Engineer: The target is a transglycosylase SLT domain-containing protein from Spirochaetota, possibly just one domain: MMRSLGNYYLMDQVKTISKKHKLDPLLVTSVILSESSAYSFAVSYMNAKGLMQLMPETALAVAKGMKNGMYDKIKENPGLIYDPSINIELAVIHLKGMYQFVAKKQWDSALHIYNLSSYAFKKGQRNHSYVDGILKRVKKWKG

The starting minibinder is: MARRRRRRIDRELNKTIDKLAEKIMGGELTNDERKEFLKILQALLERLKSSGFKNPEIIQRLQFLISLVQLILEARS

Predicted structure:
């Protein structure tokens, strides 16, 4: 079930960011639902943060690669990772990067990597419950 | 008394929203059914806004579902 705190325009942000980075907004929405139930202040026991459950070190690495000042902003104010637009964009860049450069352009592999890590995936680890749940939801929505 | 009534109203609204969300997210609906649910959600949101209802969590849940249904309908068209 979904939860939301204080962001009136969440789906507009999902659409805009997903299209900017050429991802299916329904896929991004399905990941958000599986990761945080759409709760922008979600924090896991392992310190993954926000709508798409981004690890702080991943957020900083992605932000550094953006070369637009986001890295310095997050270093100065780590709470920015919880901001819906920042969380979604950093996570979408990460997910797309995994899809393109590690997952050989296969979405099931990209989602395994997103949930686990590139290292764990290469060692043969999988999280089928997570991946299949996300993809089945998108398939049902698209028909 | 007002606080007790407000909590009961919020609980009933959240139950209704949960039920609608389950149907929408379950993927068992036709496009015609999704359009009908969209009308129901939009009417509910309008009624709450026009009555001065202020619970932002409930408003946001409705807006999320409305936008999700619209996005699903766009993808299927």
């Amino acid at each position: 079930m979904m939860r939301s705190l204080g962001n009136y325009y969440l789906m507009d942000q999902v659409k805009t960011i997903s299209k900017k980075h050429k991802l299916d907004p329904l896929l991004v929405t399905s990941v958000i639902l599986s990761e945080s139930s759409a709760y922008s202040f979600a924090v896991s026991y392992m310190n993954a943060k926000g709508l798409m459950q981004l690890m702080p070190e991943t957020a900083l690495a992605v932000a550094k690669g953006m070369k637009n000042g986001m890295y310095d902003k997050i270093k100065e104010n780590p709470g920015l990772i919880y901001d819906p637009s920042i969380n979604i964009e950093l996570a979408v860049i990460h997910l797309k990067g995994m899809y393109q450069f590690v997952a050989k352009k296969q979405w099931d592999s990209a989602l395994h990597i997103y949930n686990l890590s590139s290292y764990a995936f290469k060692k043969g680890q999988r999280n089928h419950s997570y991946v299949d749940g996300i993809l089945k939801r998108v398939k049902k929505w698209k028909g | 008394m007002a606080r007790r009534r407000r909590r009961r109203i919020d609980r009933e609204l959240n139950k209704t929203i949960d039920k609608l969300a389950e149907k929408i997210m379950g993927g068992e609906l036709t496009n015609d059914e999704r359009k009908e649910f969209l009308k129901i959600l939009q009417a509910l949101l309008e009624r709450l806004k026009s009555s001065g209802f202020k619970n932002p969590e409930i408003i946001q849940r409705l807006q999320f579902l409305i936008s999700l249904v619209q996005l699903i309908l766009e993808a299927r068209s």

Where do they meet?

Analyst: Mainly along the binder's third helix, which lies against the target's Tyr8, Leu10, Met11, Lys15, Pro25, Leu26, Leu33 and Trp141. All structures and binding changes here are computed, and none is confirmed by measurement. Each step mutates the binder's reference, the best design so far.

Engineer: Take glutamate 28 to lysine, leucine 65 to methionine and leucine 68 to glutamate. Glu28 grazes the target's Lys140, Leu65 has no regular partner, and Leu68 rests on its Trp141. Will these strengthen predicted binding?

Analyst: No, predicted binding is far weaker, with no reliable pose. Putting a charge against that tryptophan may contribute.

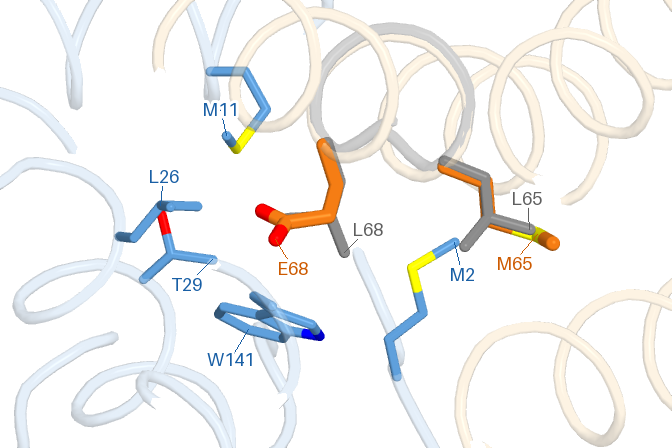
Leucine 68 to glutamate and leucine 65 to methionine, overlaid on the earlier pose near target Met11 and Trp141, with old side chains gray, new ones orange and target residues blue. Here and below, any dashes link polar atoms that lie close in one sampled model; the text counts only contacts that most of the models share.

Engineer: Next come glutamate 28 to lysine, phenylalanine 64 to glutamate, leucine 68 to tyrosine and arginine 76 to glutamate. Phe64 covers the target's Leu10, Met11, Leu33 and Ala38; Arg76 hydrogen-bonds to its Trp141 backbone and touches its Lys142. Is this neutral?

Analyst: No, it's predicted to be very detrimental. The placement is uncertain, and no mutation can be singled out.

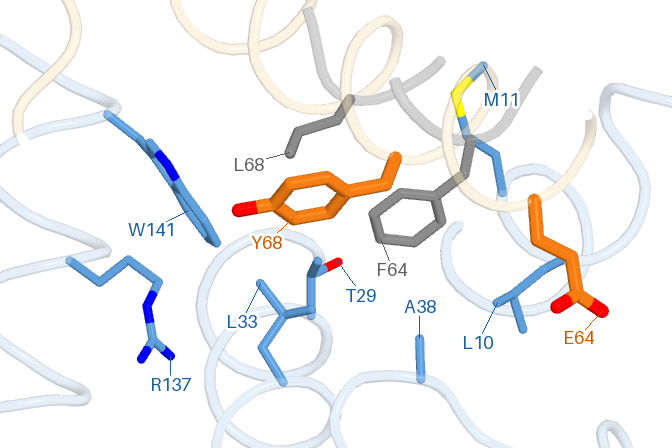
Phenylalanine 64 to glutamate and leucine 68 to tyrosine, near target Leu10, Met11 and Trp141.

Engineer: Consider isoleucine 59 to methionine, serine 67 to tyrosine, glutamate 74 to tyrosine and arginine 76 to valine. The first three respectively brush the target's Tyr8, touch its Met11 and salt-bridge its Lys15. Is weaker binding predicted?

Analyst: Yes, weaker binding is predicted, without a dependable pose. Removing the charged side chains that hold the helix's end could matter.

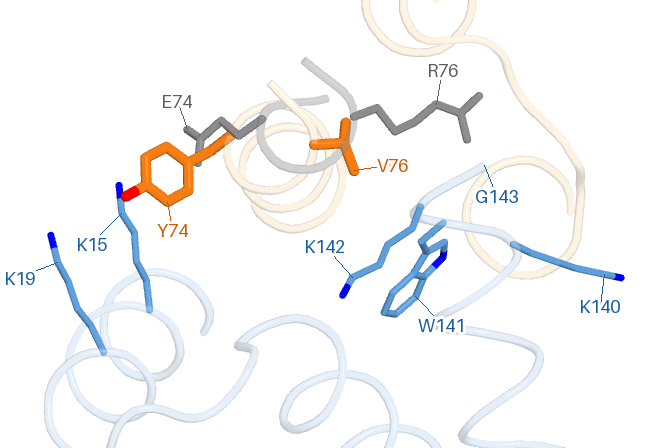
Arginine 76 to valine and glutamate 74 to tyrosine, near target Lys15, Trp141 and Lys142.

Engineer: I'm curious whether aspartate 18 to methionine, at a first-helix position with no lasting target contact, gives a firmer modelled hold.

Analyst: No, the modelled hold is looser. Methionine finds no partner either, so contacts don't explain it.

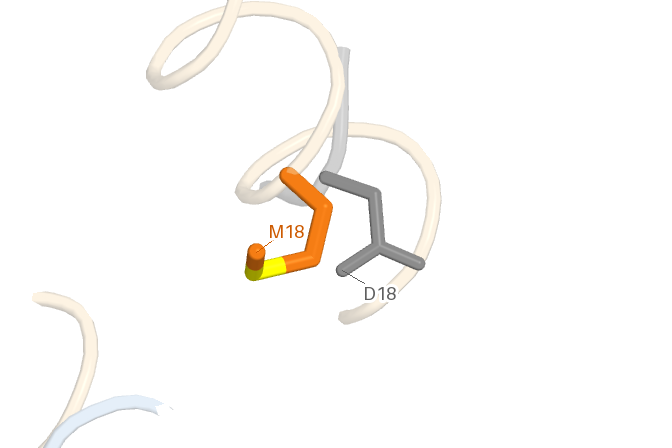
Aspartate 18 to methionine, with the old binder overlaid on the new pose and no target residue nearby.

Engineer: Ile24 only skims the target's Trp141. Will isoleucine 24 to glycine strengthen computed binding?

Analyst: No, predicted strength is about the same, so the reference stays. Gly24 makes no steady contact. Binder Met25 leaves target Leu33 while binder Glu57 reaches target Leu5, perhaps an even trade.

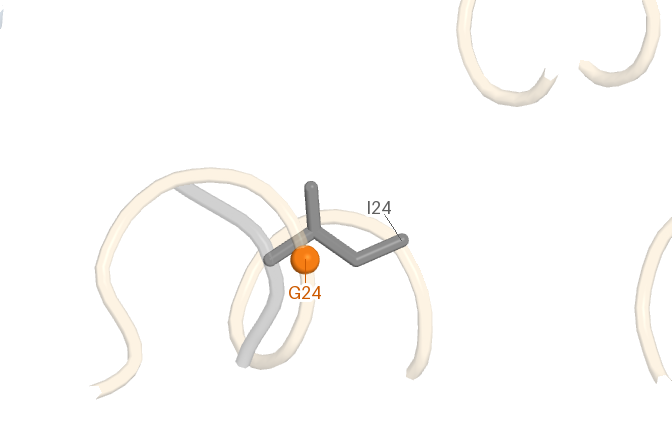
Isoleucine 24 to glycine, with no target residue close enough to show.

Engineer: Is phenylalanine 64 to tryptophan, on the target's Leu10, Met11, Leu33 and Ala38 patch, neutral?

Analyst: No, it's predicted to be detrimental, and the pose becomes doubtful. The larger ring may fit poorly.

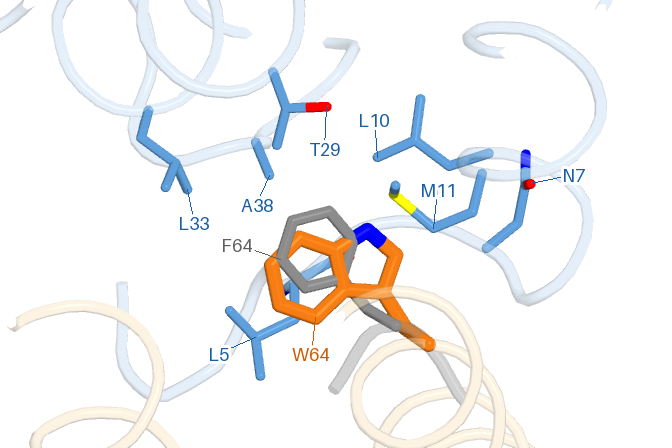
Phenylalanine 64 to tryptophan, among target Leu10, Met11, Leu33 and Ala38.

Engineer: Take glycine 26 to threonine, phenylalanine 64 to aspartate, leucine 65 to asparagine and arginine 76 to phenylalanine. Gly26 lightly touches the target's Lys140. Is this variant expected to bind less well?

Analyst: Yes, weaker binding is expected. The binder shifts: Asp64 keeps only target Leu10, Phe76 lacks the backbone hydrogen bond, and Leu68 leaves target Trp141. New polar contacts with the target's Lys140 and Tyr39 apparently don't compensate.

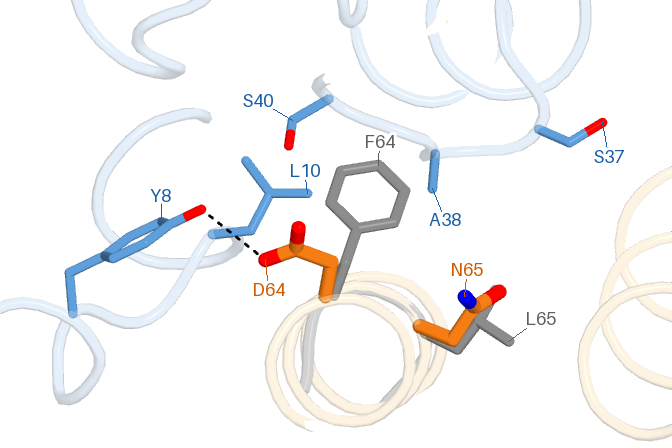
Phenylalanine 64 to aspartate and leucine 65 to asparagine, with the old binder overlaid on the new pose, near target Leu10, Ser37 and Ala38.

Engineer: What about glutamate 28 to aspartate, leucine 68 to phenylalanine and alanine 75 to glutamate, where Ala75 grazes the target's Leu26? Is the computed hold firmer?

Analyst: No, it's predicted to be much looser, with no trustworthy arrangement. Crowding at target Trp141 or charge beside target Leu26 might contribute.

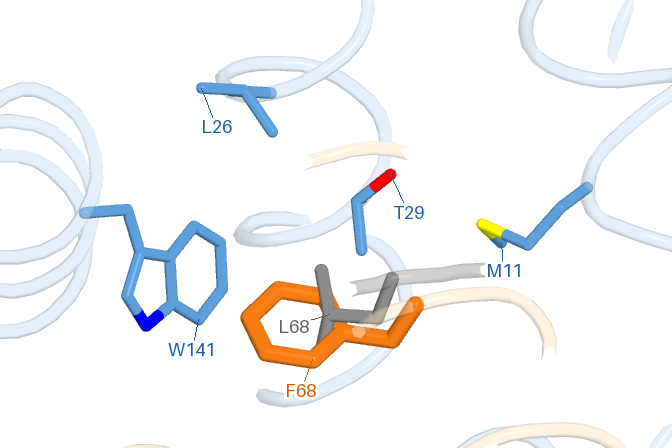
Leucine 68 to phenylalanine, near target Met11, Leu26 and Trp141.

Engineer: Ser67 sits against the target's Met11. Is serine 67 to isoleucine predicted to bind more strongly?

Analyst: No, less strongly in the prediction. Ile67 touches target Met11 and now Asp12. A bulky, greasy group beside that carboxylate may be unwelcome.

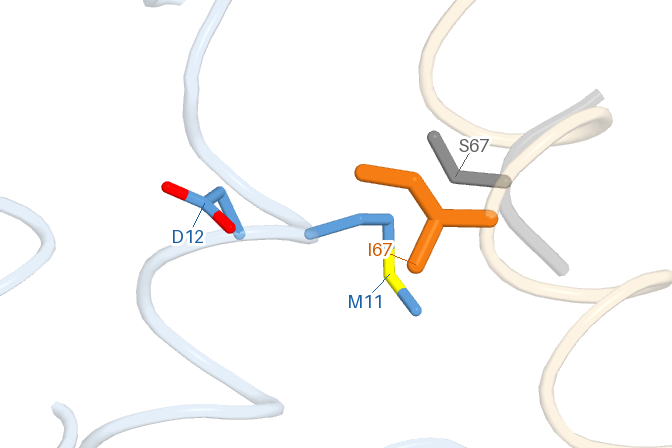
Serine 67 to isoleucine, beside target Met11 and Asp12.

Engineer: Take asparagine 14 to glutamine, glycine 26 to aspartate and glutamine 60 to threonine. Asn14 has no steady partner, Gly26 skims the target's Lys140, and Gln60 leans on its Tyr8. Is that neutral?

Analyst: No, it's predicted to be beneficial, and this becomes the reference. Asp26 salt-bridges target Arg137 and makes a backbone hydrogen bond with target Lys140, which binder Glu28 now salt-bridges. Thr60 only brushes the target, and Gln14 stays clear. Charge matching is plausible, though no mutation is isolated.

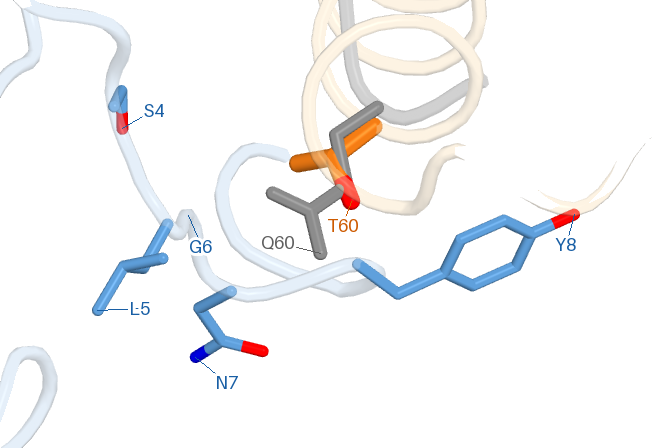
Glutamine 60 to threonine, near target Leu5, Gly6, Asn7 and Tyr8.

Engineer: Now glutamate 28 to aspartate, leucine 71 to phenylalanine and isoleucine 72 to histidine. Glu28 has that salt bridge, Leu71 nestles against the target's Lys15, Pro25 and Leu26, and Ile72 meets its Trp141. Does predicted binding weaken?

Analyst: Yes, far weaker binding is predicted, and the pose is unresolved. Rings may not fit where those aliphatic side chains sat.

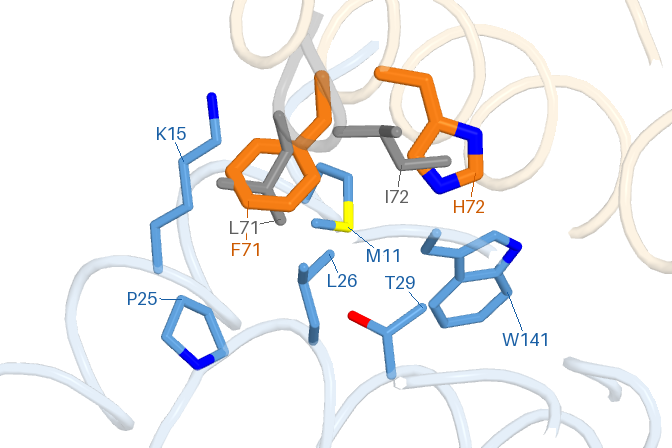
Leucine 71 to phenylalanine and isoleucine 72 to histidine, near target Pro25, Leu26 and Trp141.

Engineer: Phe64 currently covers the target's Leu10, Met11 and Leu33. I wonder whether phenylalanine 64 to glutamate alone is predicted to hold more firmly.

Analyst: No, about as firmly in the model, so it isn't kept. The binder shifts, and Glu64 touches target Leu10 and hydrogen-bonds to target Ser40. Asp26 loses its polar links, but binder Glu57 hydrogen-bonds to target Tyr39. The altered pose seems to compensate.

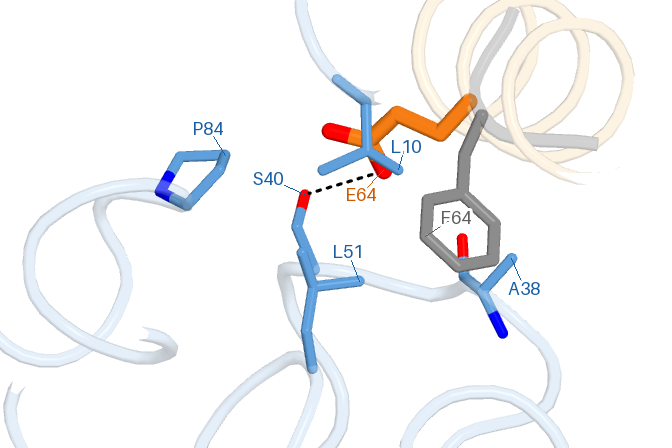
Phenylalanine 64 to glutamate, with the old binder overlaid on the new pose, near target Leu10 and Ser40.

Engineer: Take aspartate 26 to tyrosine, threonine 60 to asparagine, glutamine 63 to tryptophan and phenylalanine 64 to tryptophan. Asp26 holds the target's Arg137, and Gln63 packs against and hydrogen-bonds to its Tyr8. Will modelled binding strengthen?

Analyst: No, predicted binding is much weaker. Asn60 and Trp63 contact target Tyr8, and Trp64 reaches target Leu5, but the Arg137 salt bridge and Tyr8 hydrogen bond disappear. Added bulk seems a poor substitute.

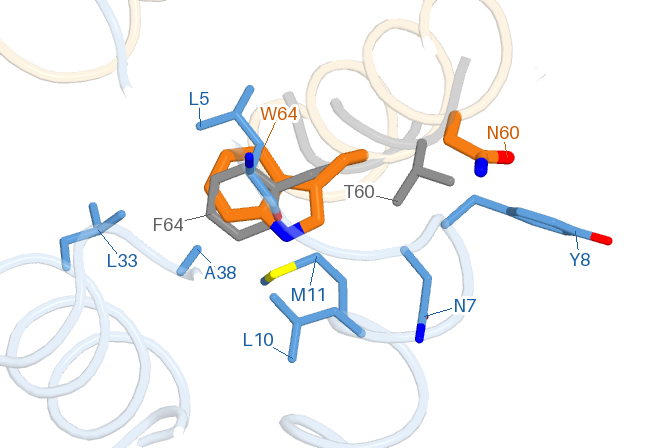
Phenylalanine 64 to tryptophan and threonine 60 to asparagine, near target Leu5, Tyr8 and Leu10.

Engineer: Are glycine 27 to isoleucine, glutamate 57 to arginine and leucine 71 to valine neutral together? Gly27 brushes the target's Lys140, and Glu57 lies against its Ser4 and Leu5.

Analyst: No, they're predicted to be strongly detrimental. Val71 keeps leucine's partners and adds target Met11, but Ile27 and Arg57 lose contact. The neighboring Asp26 and Glu28 lose their salt bridges, perhaps because the loop needs glycine's flexibility.

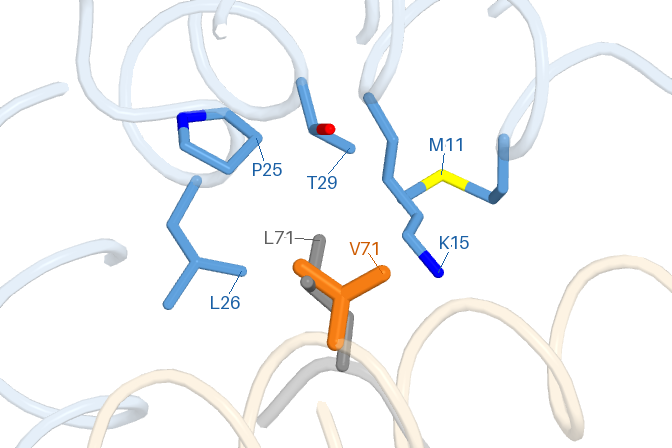
Leucine 71 to valine, near target Met11, Lys15, Pro25 and Leu26.

Engineer: Consider glutamine 14 to methionine, lysine 49 to proline, serine 67 to tyrosine and leucine 68 to glutamine. Lys49 hydrogen-bonds to the target's Tyr8, while Ser67 and Leu68 meet its Met11 and Trp141. Is weaker binding expected?

Analyst: Yes, far weaker binding is expected, with no convincing pose. Proline could disrupt the second helix, and the central substitutions could spoil packing.

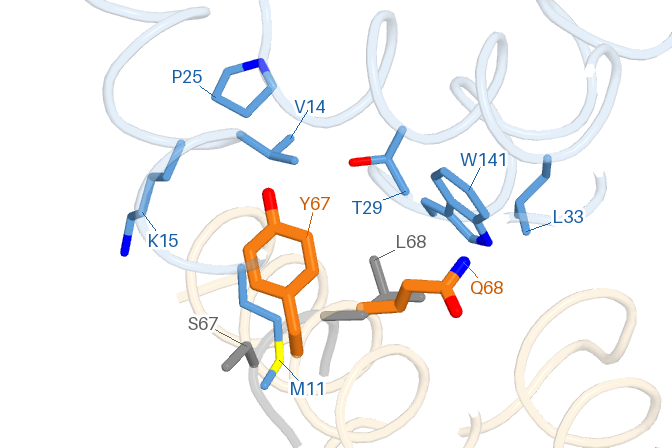
Serine 67 to tyrosine and leucine 68 to glutamine, near target Met11 and Trp141.

Engineer: I'm curious whether glutamine 63 to lysine, replacing a hydrogen-bond partner of the target's Tyr8, is expected to hold more firmly.

Analyst: Yes, more firmly by prediction, making it the reference. Lys63 lies against that tyrosine without the hydrogen bond, and binder Phe64 gains target Thr29. Slightly different seating may explain it.

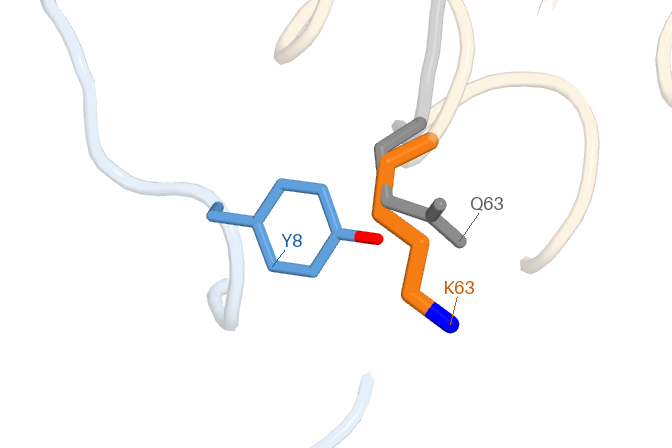
Glutamine 63 to lysine, beside target Tyr8.

Engineer: Take glutamine 14 to valine, arginine 34 to phenylalanine, isoleucine 59 to tyrosine and lysine 63 to glutamine. Gln14 lacks a partner, Arg34 hydrogen-bonds to the target's Lys140 backbone, and Ile59 and Lys63 contact its Tyr8. Will computed binding strengthen?

Analyst: Yes, predicted binding is stronger, and all are kept. Tyr59 and Gln63 meet target Tyr8, Phe34 grazes target Trp141, and Val14 stays clear. Asp26 switches its salt bridge from target Arg137 to Lys140. Aromatic packing may help, but the credit can't be divided.

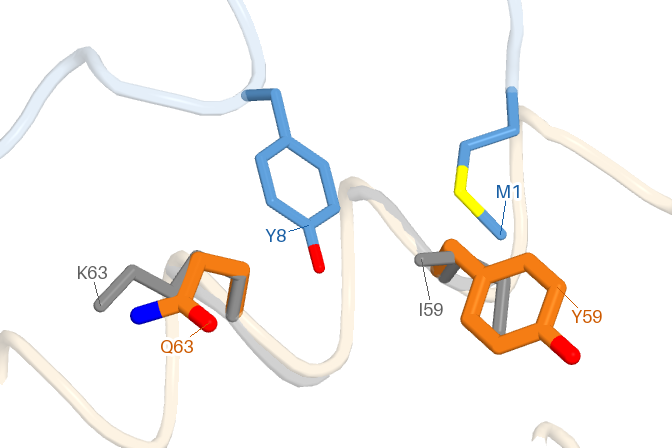
Lysine 63 to glutamine and isoleucine 59 to tyrosine, near target Met1 and Tyr8.

Engineer: Which design is best overall?

Analyst: That last one, carrying Val14, Asp26, Phe34, Tyr59 and Thr60. Its modelled interface is confident, and its predicted binding is far better than the start's: MARRRRRRIDRELVKTIDKLAEKIMDGELTNDEFKEFLKILQALLERLKSSGFKNPEIYTRLQFLISLVQLILEARS

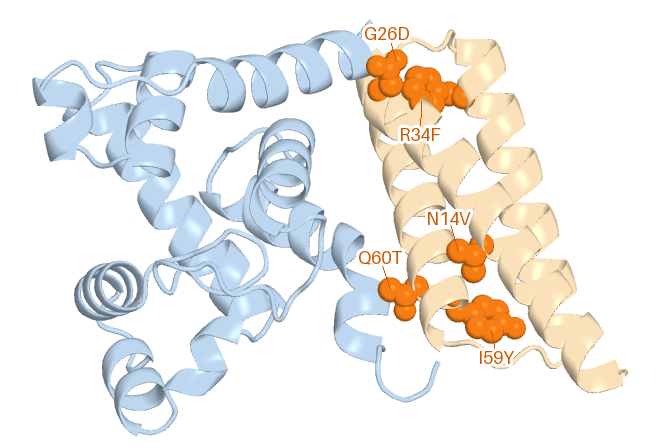
The final complex, with the target pale blue, the binder pale orange and side chains differing from the start as orange spheres.

Engineer: So what does this target want?

Analyst: The predictions favor aliphatic side chains at binder positions 68, 71 and 72, against the target's Met11, Pro25, Leu26 and Trp141, although those positions only changed in combinations. They favor a small residue at 67 and phenylalanine at 64, where glutamate is tolerated in a shifted pose.

Around that core, they favor acidic binder residues at 26 and 28 facing target Lys140, Arg76 bonding to the nearby target backbone, and Tyr59 with Gln63 against target Tyr8. They discourage tryptophan at 64, bulk at 67, and combinations that replace Leu68 or break the acidic residues' salt bridges without compensation.